Designing an antibody against a Kazal-like domain

How does an antibody grip a surface that mixes charged side chains and exposed backbone with the greasy faces of a proline, a methionine and tyrosines? Covering polar groups strips away their water, so a binder must supply replacement partners while fitting closely around the rest. This site poses that problem on a Kazal-like domain-containing protein from Bacteroidota.

Target sequence: MNTLYKYLLFSIIVFIGCSENDSDEVCKGPTMEMPCTKEYRPVCGCDGVTYSNDCVAKSEGIINWTEGVCSN

Starting antibody variable domains: VH: EVQLEESGPELVRPGTSVKISCKASGYTVTNYWIGWVKQRPGHGFEWIGDILPAIGETTNNEKFRGKAILTADTSSSTAYMQLSSLTSEDSAVYFCARVARRDNAMDYWGQGTSVTVSS VL: DIVLTQAAFSNPVTLGASASISCRSSKSVVHPGGNNILYWYLQKPGQSPQLLIYQASNRFSGAPDRFSGSGSGTDFTLRISRVEAEDVGVYYCAQDLFLKLTFGGGTKLEIK

This is the structural model for those sequences.
Amino acid sequence: MNTLYKYLLFSIIVFIGCSENDSDEVCKGPTMEMPCTKEYRPVCGCDGVTYSNDCVAKSEGIINWTEGVCSN
Amino acid sequence: EVQLEESGPELVRPGTSVKISCKASGYTVTNYWIGWVKQRPGHGFEWIGDILPAIGETTNNEKFRGKAILTADTSSSTAYMQLSSLTSEDSAVYFCARVARRDNAMDYWGQGTSVTVSS
Amino acid sequence: DIVLTQAAFSNPVTLGASASISCRSSKSVVHPGGNNILYWYLQKPGQSPQLLIYQASNRFSGAPDRFSGSGSGTDFTLRISRVEAEDVGVYYCAQDLFLKLTFGGGTKLEIK
Repeated sequence: MNTLYKYLLFSIIVFIGCSENDSDEVCKGPTMEMPCTKEYRPVCGCDGVTYSNDCVAKSEGIINWTEGVCSN
Repeated sequence: EVQLEESGPELVRPGTSVKISCKASGYTVTNYWIGWVKQRPGHGFEWIGDILPAIGETTNNEKFRGKAILTADTSSSTAYMQLSSLTSEDSAVYFCARVARRDNAMDYWGQGTSVTVSS
Repeated sequence: DIVLTQAAFSNPVTLGASASISCRSSKSVVHPGGNNILYWYLQKPGQSPQLLIYQASNRFSGAPDRFSGSGSGTDFTLRISRVEAEDVGVYYCAQDLFLKLTFGGGTKLEIK
């Protein structure tokens, strides 16, 4: 493996790190009034934060989520 | 049997902090929100905020931003409320309560913690 | 914020009579699913509050059946039939429609 290939791998890692920040800037909008229950059915917000349920996530301005706790 | 046991009365000086505990038992503590309310004579009840111990999520009254910080320790089944920069306005009885999951009612209450801020 | 208004005192009642306590909300507390997100609590002298009614009309476990809740939207009533000495205390309505819990000022039940 030559020296040029090592620099390409290093550059790819840097770009991957930068792309992880894009979701936070788009993800969280203004808070809003939501008629939520206190039921625990967790979702992982697009900001990487676990919320107690989708209604609560939406009330905090989160625009996208997946079911379940964040997989960290 | 559902029980919430709060820490004992506090007599404290202005400008200091106090941390109140609420130990819960008799149910699956991690899955129910624990709410905190303040009661002063002539002011009724004011909601401070709720915490969900399983994930540490809080829902907070903006009126208490910078005043009250809610935390929980799942290993001891205990929720905490820290009050900072105490003034005479903070002298009150503070209750913790379990929040029902489907109707959000505060269905079981602690005995209350009296905080007296005096110079 | 949703403001709940209660009179500070009920009309005094004799033991065994009925009492009514009113609560008015500044905004509707009806969930889109139709439920009224309104509660009634009793705080007896020197005690913690206890839940009596949730969803405006549902009696909580252990609350005596002489307590009943009614109303919808902005106007709510707690009725106490056959008032007993142990019913003395302050009755609070509360709501949590939008995760911002608020309480009424409380109504003290007086027995004459």

All structures and changes in binding here come from computation, not measurement. Numbering runs sequentially along each chain.

At the start, heavy-chain loops surround target Lys38, Tyr40 and Ser52, while light-chain loops cover the target from Glu33 to Cys36. Each step edits the current lead, initially this design, and is compared with it.

Is the predicted effect of heavy-chain valine 99 to isoleucine on affinity positive, negative, or null? Result: null, so the edit is dropped. Both side chains rest against target Lys38, and the extra carbon finds no new partner.

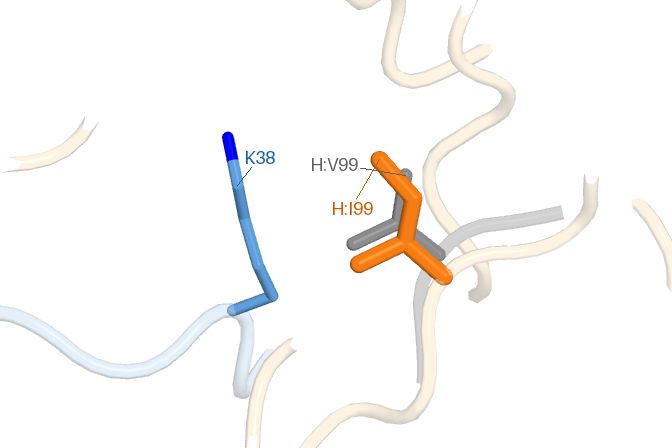
Heavy-chain valine 99 to isoleucine beside target Lys38, with the old side chain gray, the new one orange and the target blue. Throughout, dashed lines are the polar contacts of just the one model drawn; the text counts only contacts that most of the models share.

What's the verdict on heavy-chain isoleucine 34 to methionine, glutamate 57 to leucine and arginine 102 to proline? Result: unfavourable, with far weaker predicted binding. The complex cannot be modelled reliably. Leucine cannot make Glu57's hydrogen bonds to target Ser52, and proline may distort its loop, but neither these nor the edit at Ile34, which has no steady target contact, can be blamed individually.

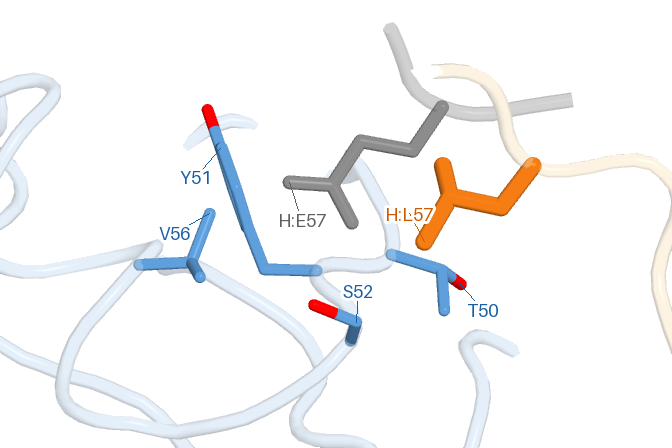
Heavy-chain glutamate 57 to leucine, with target Thr50, Tyr51, Ser52 and Val56.

Does a variant with heavy-chain tryptophan 33 to phenylalanine, heavy-chain arginine 101 to glutamine and light-chain leucine 101 to alanine gain or lose affinity? Result: it gains predicted affinity and becomes the current lead. Phe33 keeps the packing against target Lys38 and Ser52, Gln101 keeps the backbone pairing with Lys38 and Glu39, and light-chain position 101 still has no steady contact. Elsewhere, light-chain Asp96 gains a salt bridge to Lys38 and light-chain Leu97 meets target Pro35. The fit may have shifted, though no single edit earns the credit.

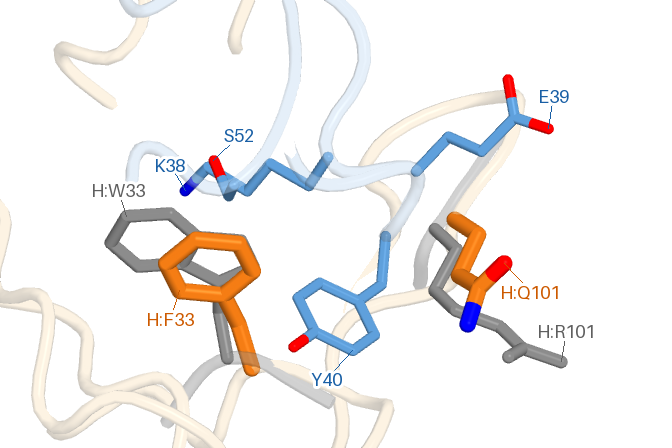
Heavy-chain arginine 101 to glutamine and tryptophan 33 to phenylalanine, with target Lys38, Glu39, Tyr40 and Ser52.

Is heavy-chain phenylalanine 33 to glutamine harmful or helpful? Result: harmful, by prediction, and Phe33 stays. Glutamine reaches target Lys38 but not Ser52, and heavy-chain Gln101 stops packing against Lys38. A flexible polar chain seems a poor substitute for a flat ring.

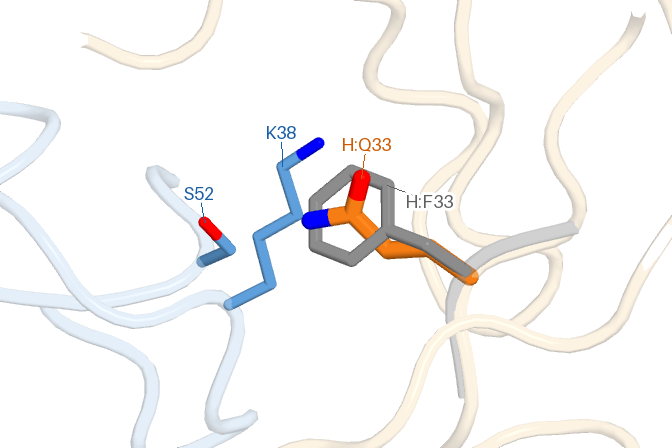
Heavy-chain phenylalanine 33 to glutamine, with target Lys38 and Ser52.

Is the computed effect of heavy-chain valine 99 to isoleucine with light-chain alanine 101 to isoleucine positive, negative, or null? Result: null, and neither is kept. Ile99 touches target Lys38 as valine does, while position 101 gains no steady contact. The new contacts of light-chain Asp96 and Leu97 vanish without evident cost, which cautions against crediting them for the earlier gain.

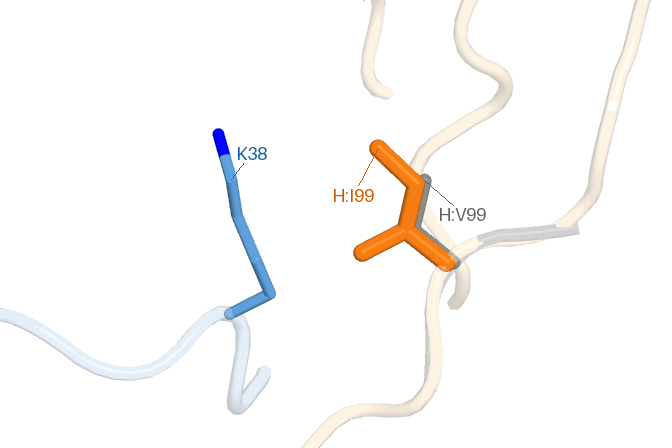
Heavy-chain valine 99 to isoleucine, with target Lys38.

What's the verdict on heavy-chain leucine 52 to aspartate, light-chain leucine 97 to serine and light-chain leucine 99 to histidine? Result: strongly unfavourable for predicted binding. No dependable arrangement emerges. In the current lead, Leu52 covers target Tyr40 and Ser52, Leu97 covers Pro35, and Leu99 covers Cys36 and Lys38. Making them all polar probably removes too much hydrophobic packing.

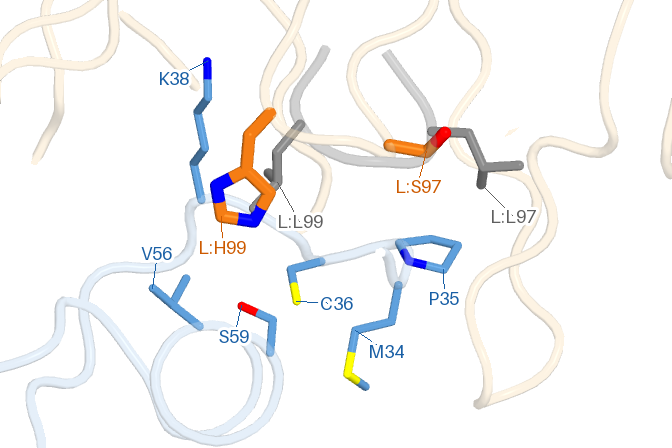
Light-chain leucine 99 to histidine and leucine 97 to serine, with target residues including Pro35, Cys36 and Lys38.

Is affinity gained or lost with heavy-chain phenylalanine 33 to isoleucine, heavy-chain asparagine 104 to aspartate and light-chain phenylalanine 98 to tyrosine? Result: much predicted affinity is lost. The binder's placement becomes uncertain. Asn104 hydrogen-bonds to the target backbone at Cys36 and Lys38, and aspartate lacks its donor group. The ring at 33 also goes, and the ring beside target Pro35 acquires a hydroxyl, so the causes are entangled.

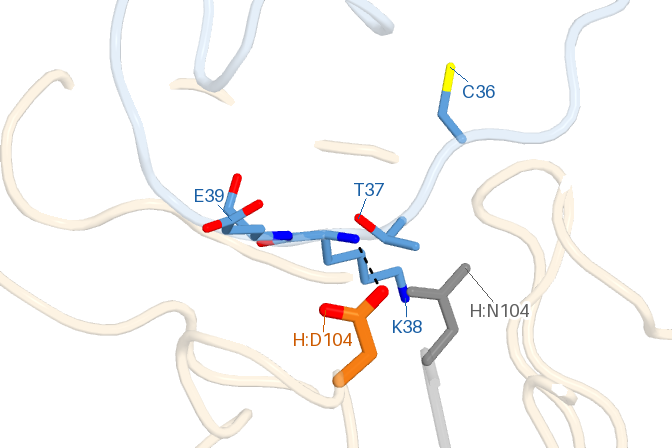
Heavy-chain asparagine 104 to aspartate, with target Cys36, Thr37, Lys38 and Glu39.

Are heavy-chain isoleucine 55 to glutamine and valine 99 to tryptophan harmful or helpful? Result: harmful, the prediction says. Gln55 adds a hydrogen bond to target Tyr40 but gives up isoleucine's packing on Tyr51 and Ser52. Trp99 still touches Lys38, while heavy-chain Glu57 and Asn104 lose some packing. The new bond apparently cannot repay these losses.

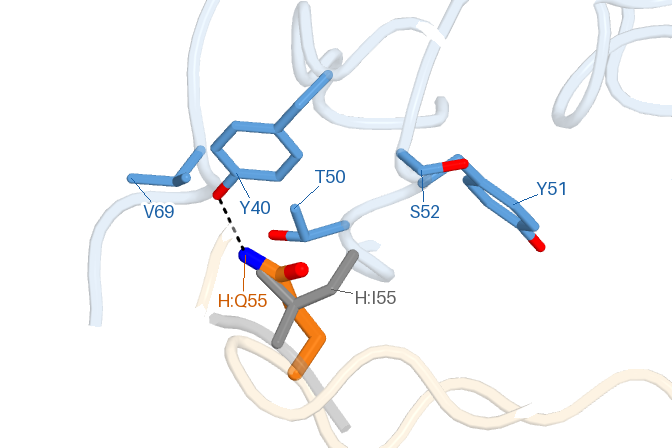
Heavy-chain isoleucine 55 to glutamine, with target residues including Tyr40, Thr50, Tyr51 and Ser52.

Is the modelled effect on affinity of heavy-chain aspartate 50 to asparagine with light-chain leucine 97 to isoleucine positive, negative, or null? Result: sharply negative. No trustworthy complex is found. Neutral asparagine cannot keep Asp50's salt bridge to target Lys38, a likelier cause than reshaping the leucine against Pro35, though the edits are not separated.

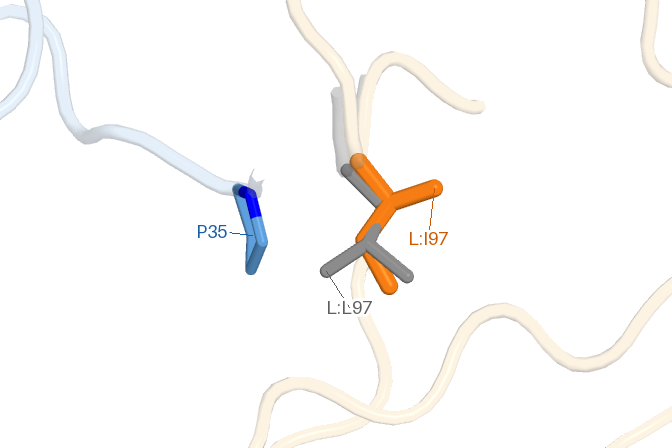
Light-chain leucine 97 to isoleucine, with target Pro35.

What's the verdict on heavy-chain valine 29 to phenylalanine with light-chain phenylalanine 98 to serine? Result: unfavourable, with predicted binding much reduced. The docking is unresolved. Serine is too small to replace a ring spanning target Glu33, Met34 and Pro35. Val29 has no steady target contact, but extra bulk there could disturb its own loop.

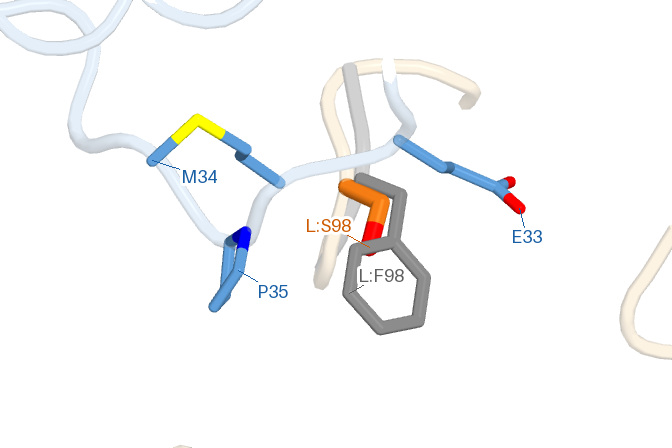
Light-chain phenylalanine 98 to serine, with target Glu33, Met34 and Pro35.

Does the heavy-chain phenylalanine 33 to glutamate variant gain or lose affinity? Result: it is predicted to lose a great deal. No convincing model of the complex remains. An acid near target Lys38 sounds attractive, but heavy-chain Asp50 already pairs with that charge, and the ring's packing against Lys38 and Ser52 probably matters more.

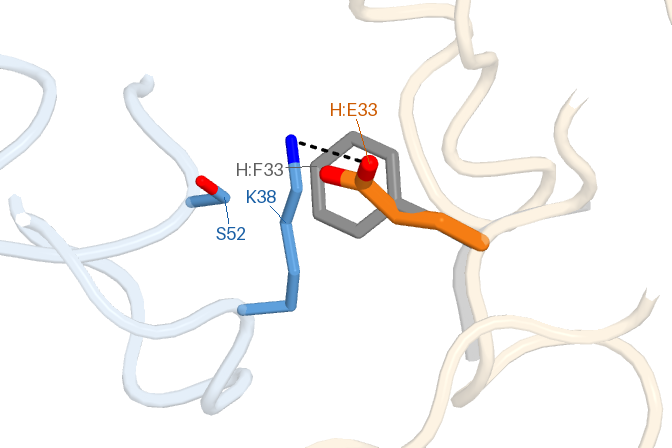
Heavy-chain phenylalanine 33 to glutamate, with target Lys38 and Ser52.

Are heavy-chain glutamate 57 to serine and light-chain phenylalanine 98 to tyrosine harmful or helpful? Result: neither, by prediction, so the current lead stands. Ser57 loses the hydrogen bonds to target Ser52, while Tyr98 preserves the packing from Glu33 to Pro35. Unless the effects cancel, those bonds are dispensable and either ring will serve.

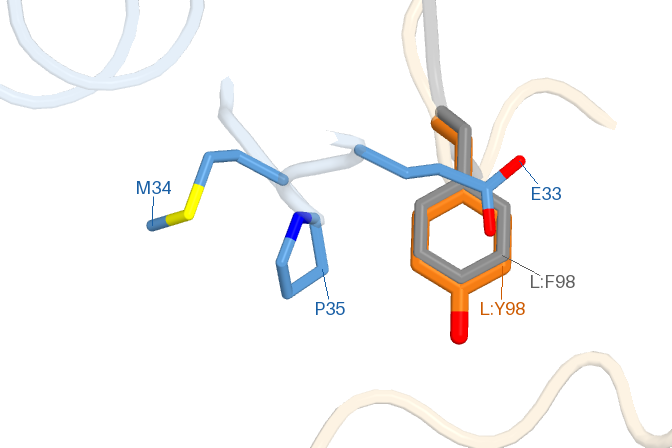
Light-chain phenylalanine 98 to tyrosine, with target Glu33, Met34 and Pro35.

Is the expected effect of heavy-chain phenylalanine 33 to leucine on affinity positive, negative, or null? Result: strongly negative. Like glutamine, leucine keeps target Lys38, misses Ser52 and costs heavy-chain Gln101 its packing on Lys38. Greasiness alone seems insufficient, although the contacts do not explain why leucine suffers more than glutamine.

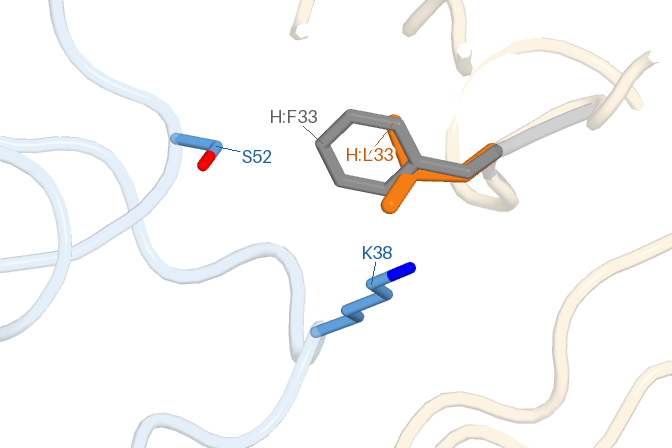
Heavy-chain phenylalanine 33 to leucine, with target Lys38 and Ser52.

What's the verdict on heavy-chain valine 99 to tryptophan alone? Result: neutral. Predicted binding is about unchanged, and valine stays. Tryptophan also lies against target Lys38. Heavy-chain Gln101 gains a hydrogen bond to the target's Tyr40 backbone, while heavy-chain Asn104 loses packing on Lys38. This tolerance points to glutamine 55 as the trouble in the earlier pairing.

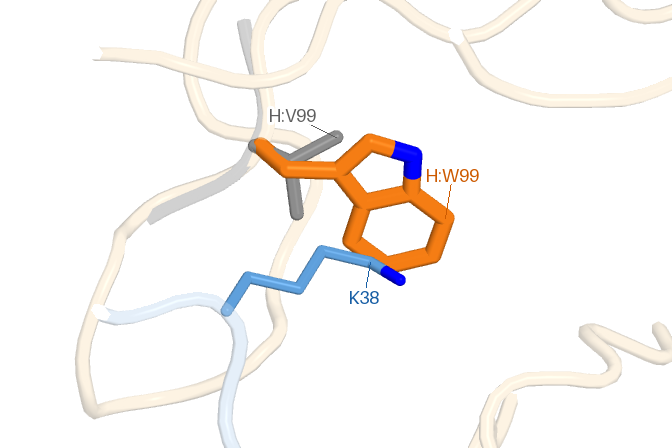
Heavy-chain valine 99 to tryptophan, with target Lys38.

Does the heavy-chain arginine 102 to threonine variant gain or lose affinity? Result: it gains predicted affinity and becomes the current lead. Either residue only grazes target Thr37. Heavy-chain Gln101 gains the bond to the Tyr40 backbone, but that appeared in the previous step without net benefit. Removing a positive charge near Lys38 may help, though the contacts leave the reason open.

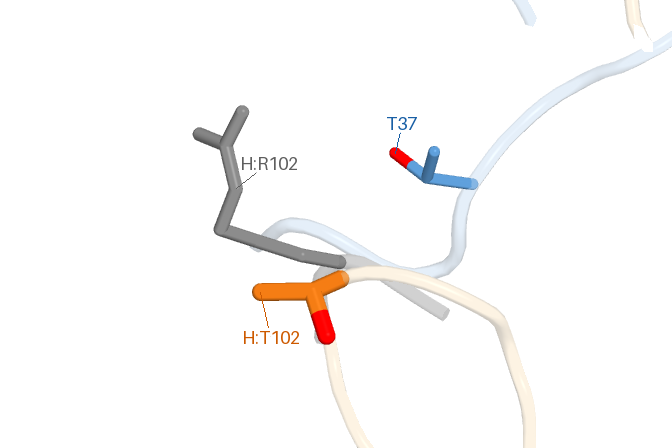
Heavy-chain arginine 102 to threonine, with target Thr37.

Are heavy-chain aspartate 50 to arginine and isoleucine 55 to valine harmful or helpful? Result: very harmful, by prediction. The binding geometry becomes doubtful. Arginine puts a positive charge where target Lys38 had an acidic partner, so repulsion is plausible. Valine also shortens the side chain covering the target's Thr50 to Ser52, and may contribute.

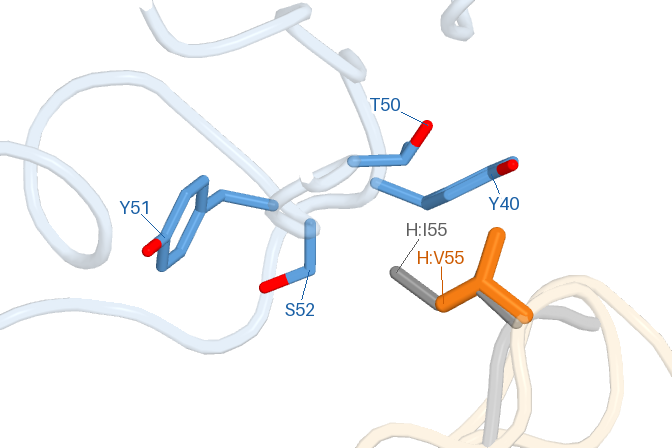
Heavy-chain isoleucine 55 to valine, with target Tyr40, Thr50, Tyr51 and Ser52.

Is the predicted effect of heavy-chain asparagine 31 to histidine with light-chain aspartate 96 to tyrosine positive, negative, or null? Result: positive, and both enter the current lead. His31 lies against target Tyr40, as asparagine did. Asp96 had no steady contact by this stage, whereas Tyr96 both packs against Lys38 and hydrogen-bonds to it. Heavy-chain Thr59 also bonds to Lys38, though heavy-chain Ile55 leaves Tyr40 and light-chain Leu99 leaves Lys38. Better enclosure of the lysine may explain the gain, but the edits share the credit.

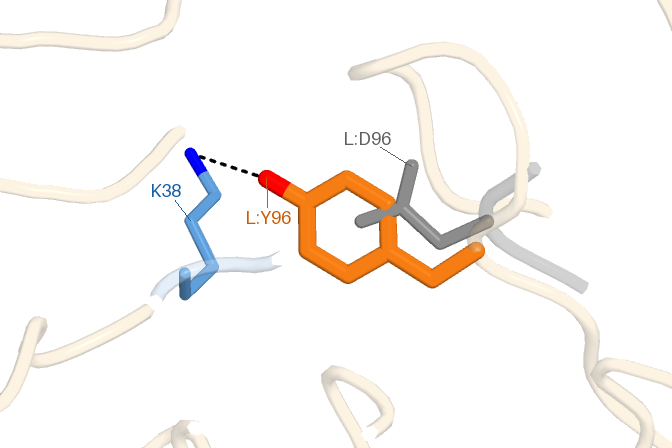
Light-chain aspartate 96 to tyrosine, with target Lys38.

That design is the best overall, with a confidently modelled interface and far better predicted binding than the start. It carries heavy-chain His31, Phe33, Gln101 and Thr102, and light-chain Tyr96 and Ala101.

Final sequences: VH: EVQLEESGPELVRPGTSVKISCKASGYTVTHYFIGWVKQRPGHGFEWIGDILPAIGETTNNEKFRGKAILTADTSSSTAYMQLSSLTSEDSAVYFCARVAQTDNAMDYWGQGTSVTVSS VL: DIVLTQAAFSNPVTLGASASISCRSSKSVVHPGGNNILYWYLQKPGQSPQLLIYQASNRFSGAPDRFSGSGSGTDFTLRISRVEAEDVGVYYCAQYLFLKATFGGGTKLEIK

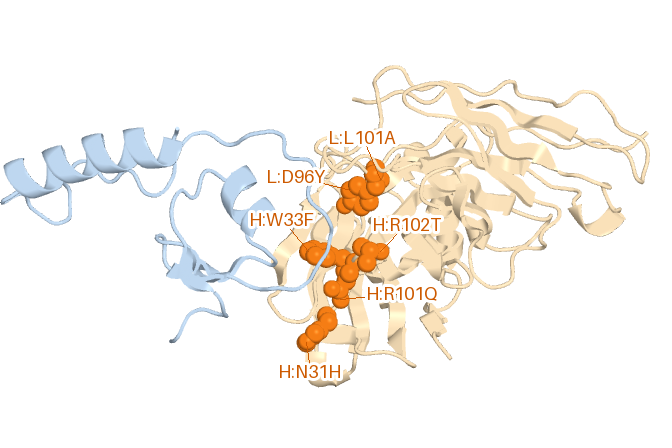
The final complex, with the target pale blue, the binder pale orange and side chains that differ from the start as orange spheres.

What, then, does this target want? The predictions favor enclosing target Lys38 with an acid at heavy-chain 50, an aromatic ring at heavy-chain 33 and probably tyrosine at light-chain 96. They favor keeping heavy-chain Asn104 and the backbone of heavy-chain 101 paired with the target's exposed backbone. Hydrophobic side chains at heavy-chain 52 and 55 appear to suit the patch around target Tyr40 and Ser52, while a ring at light-chain 98, flanked by leucines, suits the stretch around Pro35. Several of these preferences rest on grouped edits.

Heavy-chain 102 does better as threonine than arginine, and extra bulk at heavy-chain 99 buys nothing. The predictions argue against removing either key ring, neutralising or reversing the charge at heavy-chain 50, and trading broad hydrophobic packing for polar side chains.